# Mutational analysis of a nanobody designed against a bacterial cupin

Target, a bacterial cupin: MSDHKMQRGSLNAPNDVVRFGLIKKEEVVLDGVIVHRVTFDVGAKWSKDLKPVAGTESCLLPHVAYVQSGRLHVVMDDGSEDEFGPNDIMLLPPGHDAWSVGDEACVFIEFSAGGDIYEHNHSH

Starting nanobody (VHH): QLQLVESGGGLVQAGGSMRLSCAASGSIDINVMGWHRQAPGKQRELVAAIADESTYYDDSVKGRFTISRDNTKNTVYLQMNSLKVEDTAVYYCARMRPGYPWFVYWGQGTQVTVSS

The predicted pose of the binder on its target:
């Protein structure tokens, strides 16, 4: 039984910002959802820059992301692939690689269901 | 609860060596551990990571830095050789949790200063 209230977070003031090679992640943590603004600089590739620390697909929920700018090429483990550009919505199942395309960074906003976020955040 | 305690930082001359240690306590499930660094005026960036049998190094440190893990002590090490002034930063031990949307647990940091 949780007594949840209205919450506010902002990517203008993220809770954390971390760079992994050519990939930057800005994080906003709310109760029940984690939001990332992810920047793939020119030349960024998930299997090069992020795979060592990301592991396999996130939790049991689908990946949902909105592409703000730039273009991202995605290849699934089964060999299917697609490319996403500004204002596209990506629904990516587990098991893929991705890289920025062209001369500008790809920026997308990703929403994920959090785990037991309250307990971890409060214990730190 | 997870605690990460870094040690081993300090002052060293360029060309020298230094070893950082990170002891993890409160949780024994440390799948992906890493070292990040933050130089003045820069973003905190990944330097090296270790998961099971895999290691990763940022291009700026390949061949000079070595990450290793002693699971019996729940400790991760960063051996830094051939240090450069550009390696000056606060070094943070980190645990990356697989299976969730990405997030990082941070240690308190230890200062490494490389003088010319």
């Amino acid at each position: 039984m949780s007594d949840h209230k209205m919450q506010r977070g902002s990517l203008n003031a993220p809770n954390d910002v971390v760079r992994f090679g050519l990939i930057k992640k800005e994080e906003v943590v709310l109760d029940g959802v984690i939001v990332h603004r992810v920047t793939f600089d020119v030349g960024a590739k998930w299997s090069k820059d992020l795979k060592p620390v990301a592991g396999t697909e996130s939790c049991l929920l689908p990946h949902v992301a909105y592409v703000q700018s730039g273009r991202l090429h995605v290849v699934m483990d089964d060999g299917s692939e697609d490319e996403f550009g500004p204002n596209d919505i990506m629904l990516l199942p587990p098991g893929h690689d991705a890289w920025s395309v062209g001369d500008e960074a790809c920026v997308f906003i990703e929403f994920s269901a959090g785990g037991d976020i309250y307990e971890h955040n409060h214990s730190h | 609860q997870l605690q990460l305690v870094e040690s081993g930082g300090g002052l060293v001359q360029a060309g020298g060596s230094m070893r950082l240690s990170c002891a993890a306590s409160g949780s024994i499930d440390i799948n992906v551990m890493g070292w990040h660094r933050q130089a003045p005026g820069k973003q905190r960036e990944l330097v090296a990571a270790i998961a099971d049998e895999s290691t990763y190094y940022d291009d700026s440190v390949k061949g000079r830095f070595t990450i290793s893990r002693d699971n019996t002590k729940n400790t991760v090490y960063l051996q830094m050789n051939s240090l450069k002034v550009e390696d000056t930063a606060v070094y943070y031990c980190a645990r990356m949790r697989p299976g969730y949307p990405w997030f990082v647990y941070w240690g308190q940091g230890t200062q490494v200063t490389v003088s010319s």

Residues are numbered sequentially along each chain, without an antibody numbering scheme, and belong to the nanobody unless assigned to the target. All structures and outcomes were computed, so the verdicts reflect predictions and not measured affinities.

The starting nanobody covered a site formed mainly by strands and a helical stretch. In its framework, R44 and L46 made backbone hydrogen bonds with target R19, H36 and L46 lay against target F20, and Q43 and W106 met target V17 and V18, respectively. On the helical side, V32, L46 and M96 gathered around target V53, and Y56 rested on target P52. From CDR3, W102 reached target F20, K25 and H36, while F103 covered target I34.

Each mutant was made from, and compared with, the best design up to that point, termed the template.

## 1. N31D/D52G/P101F

N31D/D52G/P101F reduced predicted binding and was discarded. None of the original residues, in CDR1, CDR2 and CDR3 respectively, had held a steady contact with the target. The mutant could not be placed reliably, so its contacts offered no explanation, and no single mutation could be blamed.

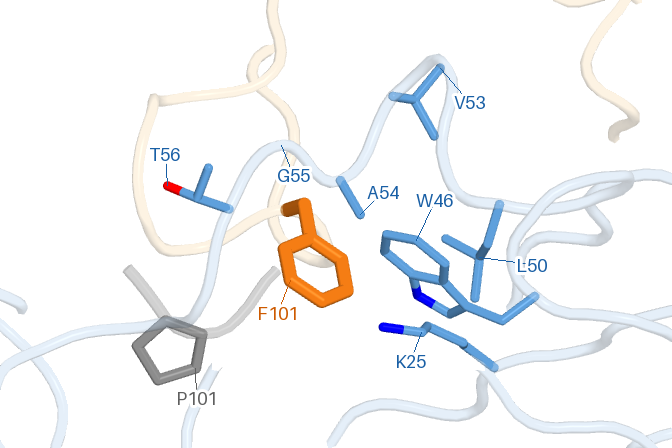
P101F, with the mutant laid onto the template's pose, showing the old side chain in gray, the new one in orange and target residues including W46, L50 and V53 in blue. In every panel, a dashed line is a polar contact in that particular model; the text follows the consensus of the predictions, so the two can differ.

## 2. G99Y

G99Y underperformed the template in silico. The CDR3 glycine had only grazed target T56, and the tyrosine mutant had no dependable binding orientation. The loop may need the small size or backbone freedom of glycine here. The starting design remained the template.

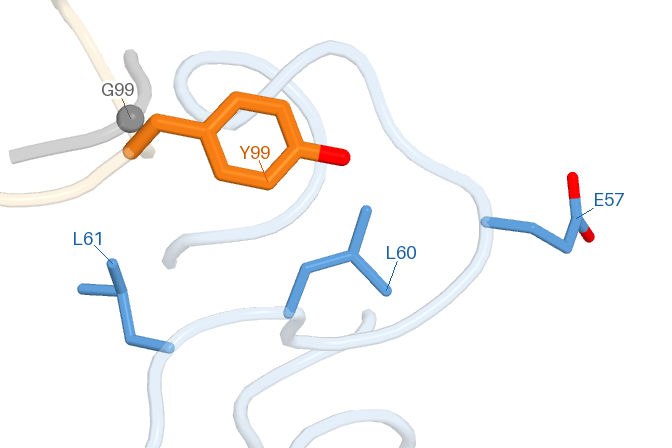
G99Y near target E57, L60 and L61.

## 3. N31D/P101Y/V104F

N31D/P101Y/V104F improved predicted binding and became the template. Whereas P101 had made no steady contact, Y101 hydrogen-bonded to target W46 and nestled among target W46, L50, V53, A54, C59 and L61. Nearby in CDR3, F104 lay against target F20 and V53, where valine had only brushed the former. Position 31 lacked a lasting contact both before and after.

The new rings probably helped by covering nonpolar surface, although their contributions were not separated. Phenylalanine at 101 had been part of an unfavorable combination in mutant 1, which could reflect either its missing hydroxyl or the different accompanying mutations.

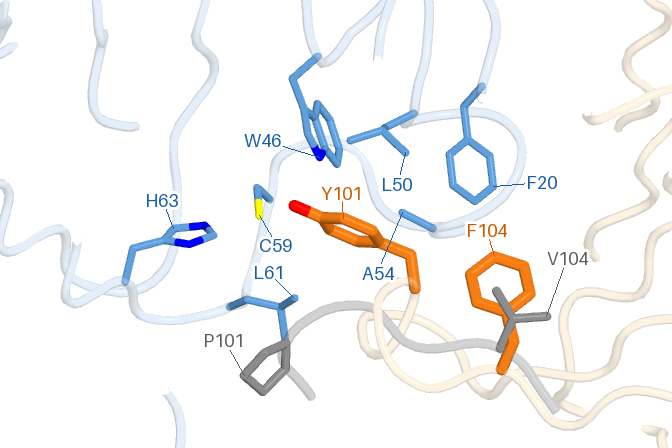
P101Y and V104F with target F20, W46, L50 and L61, the earlier binder laid onto the new pose.

## 4. I30W

I30W was predicted to destabilize the complex severely and was not kept. I30, in CDR1, had no persistent target contact, and the mutant's placement was uncertain, leaving the loss unexplained by contacts. One possibility is that the bulky indole disturbed the nanobody's own loop packing.

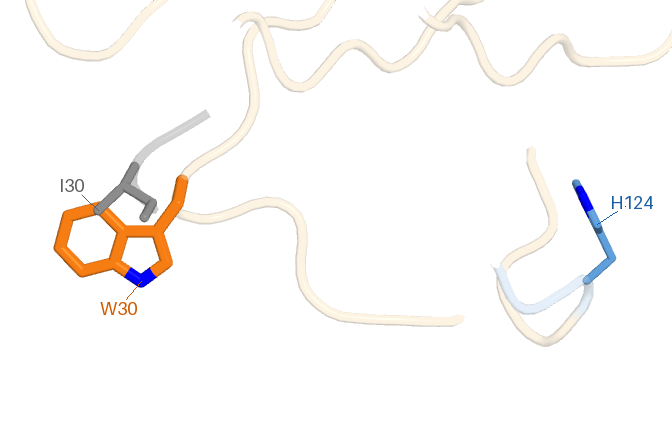
I30W with target H124.

## 5. M96W/Y101I/W102Y

The CDR3 mutant M96W/Y101I/W102Y came out behind in the prediction and was set aside. The nanobody shifted on the target. I101 retained only target L61, losing the hydrogen bond to target W46 and the rest of the tyrosine's packing. Y102 met target I34 and I117 in place of the tryptophan's partners, target K25, H36, V38, L50 and L61. W96 kept the methionine's contact with target V53 and added target F20. Loss of the Y101 interactions was a plausible cause, but it was not tested alone.

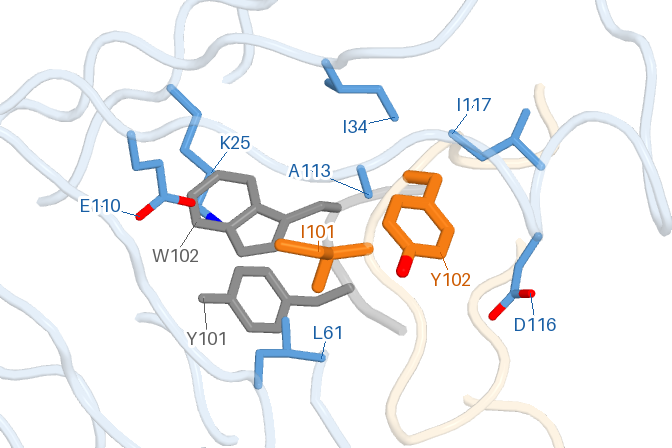
W102Y and Y101I with target K25, I34, L61 and I117, the earlier binder laid onto the new pose.

## 6. Y100N

Y100N outperformed the template in silico and was carried forward. Tyrosine and asparagine both made only glancing contact with target L61, so the contacts did not account for the gain. A small polar residue may simply suit a CDR3 position where a ring found little target surface to cover.

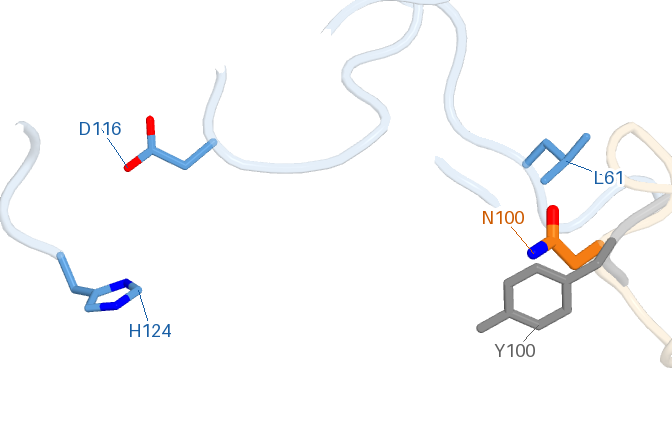
Y100N with target L61, D116 and H124.

## 7. W102L

W102L was expected to enhance affinity and entered the template. The tryptophan had contacted target K25, H36, V38, L50 and L61 and hydrogen-bonded to target E110. Leucine settled against target L61 and S112, while framework R44 gained a salt bridge with target D16. A compact aliphatic side chain may have let the whole nanobody seat better, outweighing the contacts given up locally.

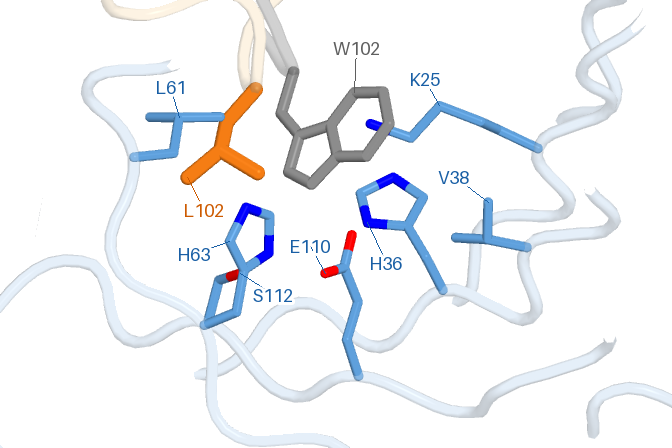
W102L among target K25, H36, L61, E110 and S112.

## 8. F104I

F104I left predicted binding essentially unchanged, and F104 was retained. Isoleucine preserved the contact with target F20 but not that with target V53, and framework Q43 lost a hydrogen bond to target R19. A sizable hydrophobic group against target F20 appeared sufficient, whether aromatic or not.

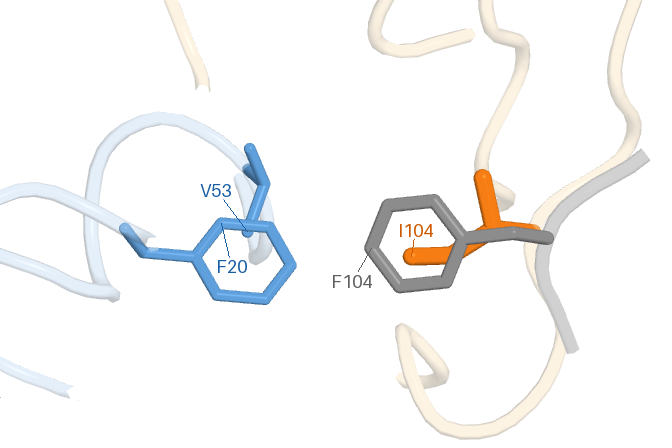
F104I beside target F20 and V53.

## 9. F103K

F103K reduced predicted binding, and the template stayed as it was. Phenylalanine had rested on target I34, whereas lysine only skimmed target D116. The nanobody moved, and Y101 exchanged its hydrogen bond and packing with target W46 for contacts with target I34 and S112. G99 also lost a backbone hydrogen bond to target A54. The penalty may have come from displacing CDR3 without giving the new charge a firm partner.

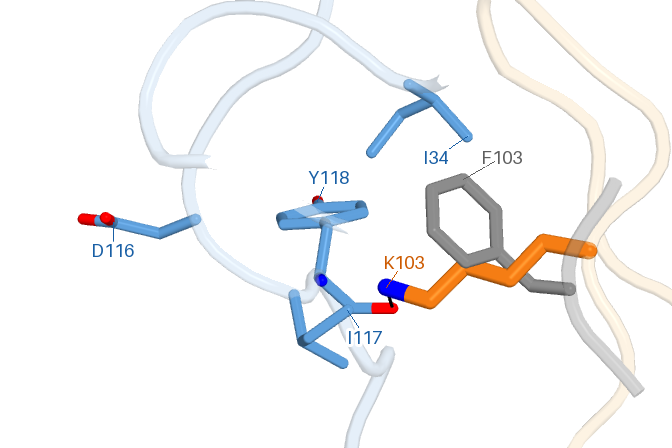
F103K with target I34, D116, I117 and Y118.

## 10. M96T

M96T was predicted to stabilize the complex and was adopted. Methionine, near the start of CDR3, had pressed against target V53, which the shorter threonine scarcely reached. No new contact explained the gain. Because other nanobody residues already converged on target V53, a smaller side chain may have relieved crowding.

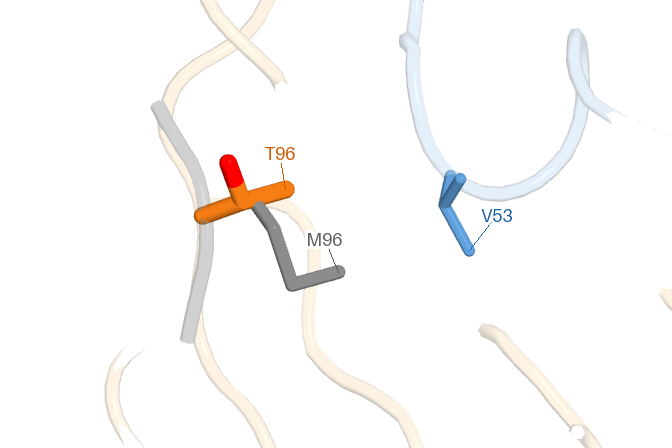
M96T beside target V53.

## 11. Y56H/P98A/F103K

Y56H/P98A/F103K came out ahead in the prediction and became the template. K103 formed a salt bridge with target E27 and maintained the phenylalanine's contact with target I34, though not those with target G114 and G115. Lysine can suit such a site by laying its methylene groups on a hydrophobic residue while its amine reaches an acid. H56, in CDR2, still rested on target P52, and A98, like proline, lightly touched target A54, G55 and T56. Elsewhere, R97 gained contacts with target I117 and Y118, and Y105 with target Y118.

F103K alone had been unfavorable, so its effect appeared to depend on context. Removing P98 may have let the loop adjust, but Y56H or the previously adopted M96T could also have mattered.

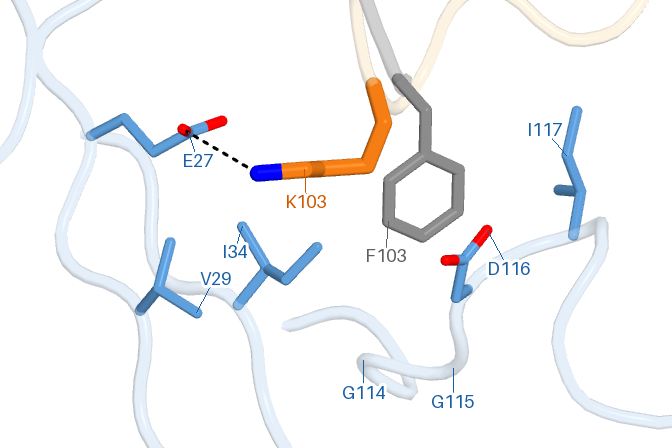
F103K with target E27, V29, I34, G114 and G115.

## 12. G99L

G99L was expected to reduce affinity and was rejected. The glycine's backbone hydrogen bond to target A54 gave way to marginal leucine contacts with target A54, T56 and L60, and Y101 lost contact with target L50. Together with G99Y, this suggested that a large side chain hinders the close approach of this part of CDR3.

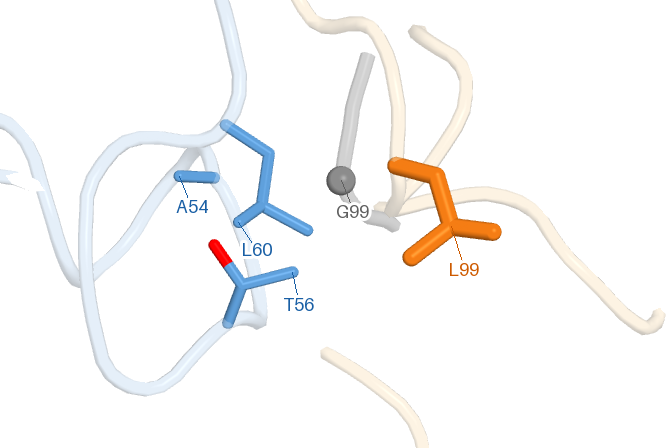
G99L near target A54, T56 and L60.

## 13. T96Y

T96Y underperformed by a wide margin in silico, so T96 stayed. Tyrosine engaged target F20 and V53, where threonine had hardly touched the latter. Q43 also gained a hydrogen bond to target R19, and Y101 a contact with target V53. However, R44 lost its salt bridge with target D16, and R97 parted from target I117 and Y118. Bulk at 96 seemed to add local contact at the expense of overall fit, consistent with both M96T and the mutant containing M96W.

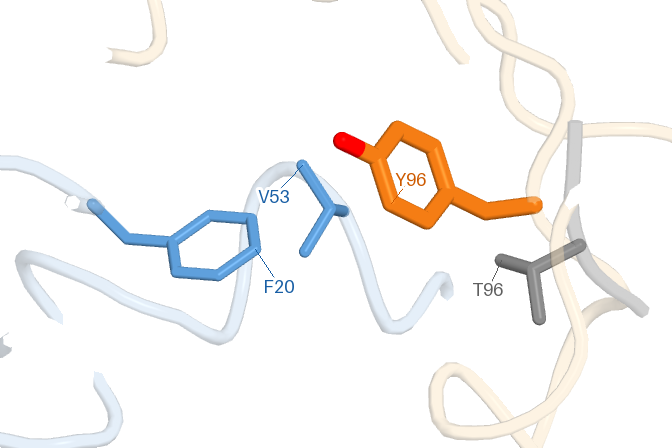
T96Y beside target F20 and V53.

## 14. R97H

With R97H, predicted binding was about the same, and the template kept arginine. Histidine only grazed target A54, giving up the arginine's contacts with target I117 and Y118, and Y105 also separated from target Y118. Contact between CDR3 and this target loop apparently contributed little.

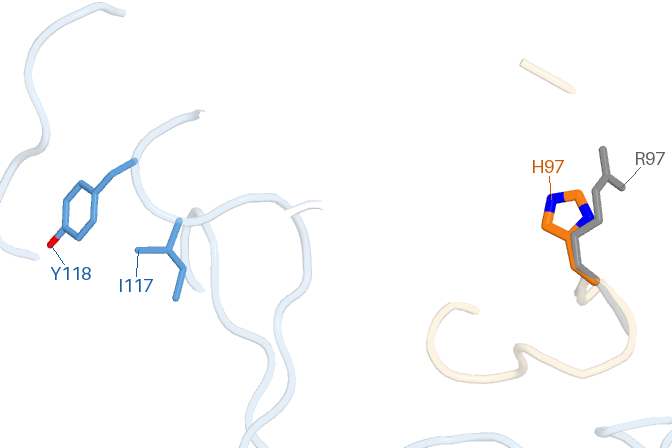
R97H with target I117 and Y118.

## 15. Y105N

Y105N performed on a par with the template in silico and was not adopted. Y105, at the end of CDR3, had hydrogen-bonded to target D116 and lain against target I117 and Y118. Asparagine held no steady contact, and R97 also left that loop, while Y101 gained contact with target V53. The result again suggested that the contacts with this loop were dispensable.

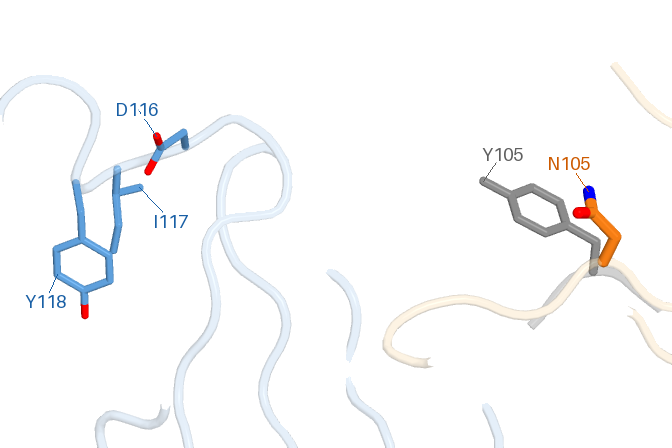
Y105N with target D116, I117 and Y118.

## 16. A98P/L102E/F104A

A98P/L102E/F104A greatly reduced predicted binding and was discarded. L102 had sat against target I34, L61 and S112. Glutamate contacted target H36 and L61 and formed a salt bridge with target K25, but also lay close to the like charge of target E110. A104 lost the phenylalanine's hold on target F20 and V53, while position 98 kept its light contacts. The nanobody shifted, separating K103 from target I34 and R97 from target I117 and Y118. Charge repulsion and lost hydrophobic packing were both plausible causes, and the restored proline could not be excluded.

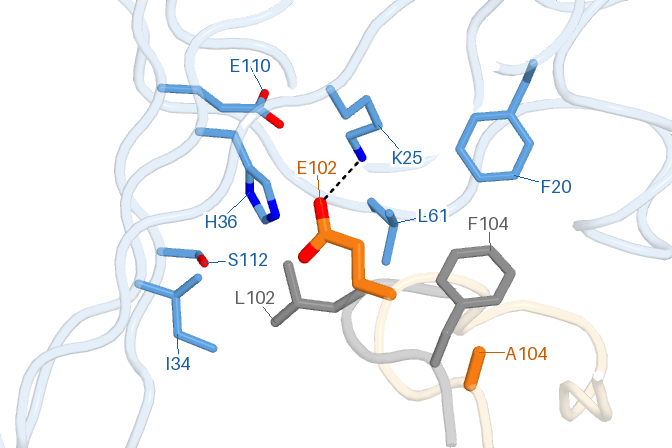
L102E and F104A with target F20, K25, H36, L61 and E110.

## 17. Y105D

Y105D came out roughly level in the prediction, and the template was retained. Aspartate kept none of the tyrosine's contacts with target D116, I117 and Y118, and R97 again lost its contacts there. Tolerance of both asparagine and aspartate implied that position 105 did not require a ring.

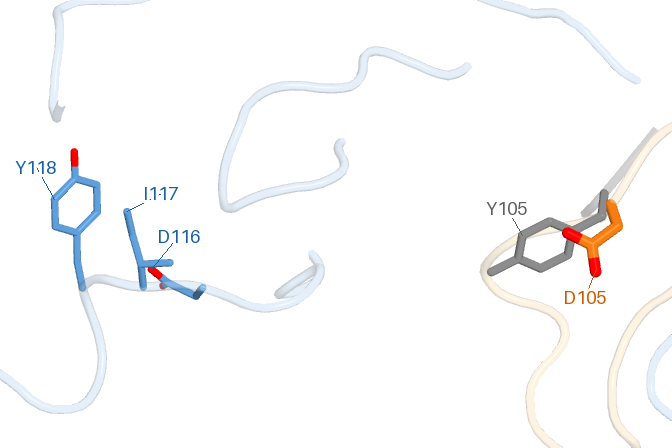
Y105D with target D116, I117 and Y118.

## Final design and preferences of the target

The best design was mutant 11, which carried N31D/Y56H/M96T/P98A/Y100N/P101Y/W102L/F103K/V104F relative to the starting nanobody. It far outperformed that design in silico, and its interface was predicted with confidence.

Final nanobody: QLQLVESGGGLVQAGGSMRLSCAASGSIDIDVMGWHRQAPGKQRELVAAIADESTHYDDSVKGRFTISRDNTKNTVYLQMNSLKVEDTAVYYCARTRAGNYLKFYWGQGTQVTVSS

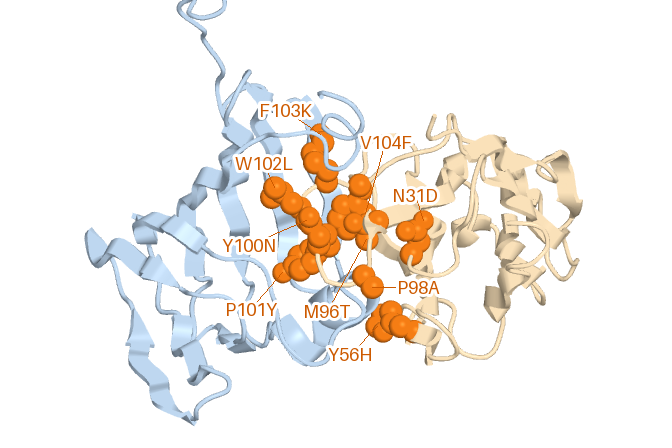
The final complex, with the target in pale blue, the nanobody in pale orange and side chains that differ from the start as orange spheres.

The predictions favored a binder that joins framework contacts along the target strand at D16 to F20 with a closely fitted CDR3. In the framework, which was not varied, R44 and L46 hydrogen-bonded to the backbone of target R19, and R44 paired with target D16. In CDR3, the preferred arrangement placed tyrosine at 101 against target W46 and its nonpolar neighbors, leucine at 102 against target I34 and L61, and phenylalanine or isoleucine at 104 on target F20. Lysine at 103 was favored only in a background where it reached target E27 while staying on target I34. Smaller residues were preferred nearby: threonine at 96, asparagine at 100 and glycine at 99, whose backbone bonded to target A54. Positions 97 and 105 tolerated the substitutions tried.

The predictions disfavored aromatic bulk at 96, large side chains at 99 and tryptophan at 30. Evidence from combined mutations also argued against replacing Y101 with isoleucine, trimming 104 to alanine or placing an acid at 102 near target E110. At 96 and 102 in particular, they favored a compact side chain over one that touched more of the target.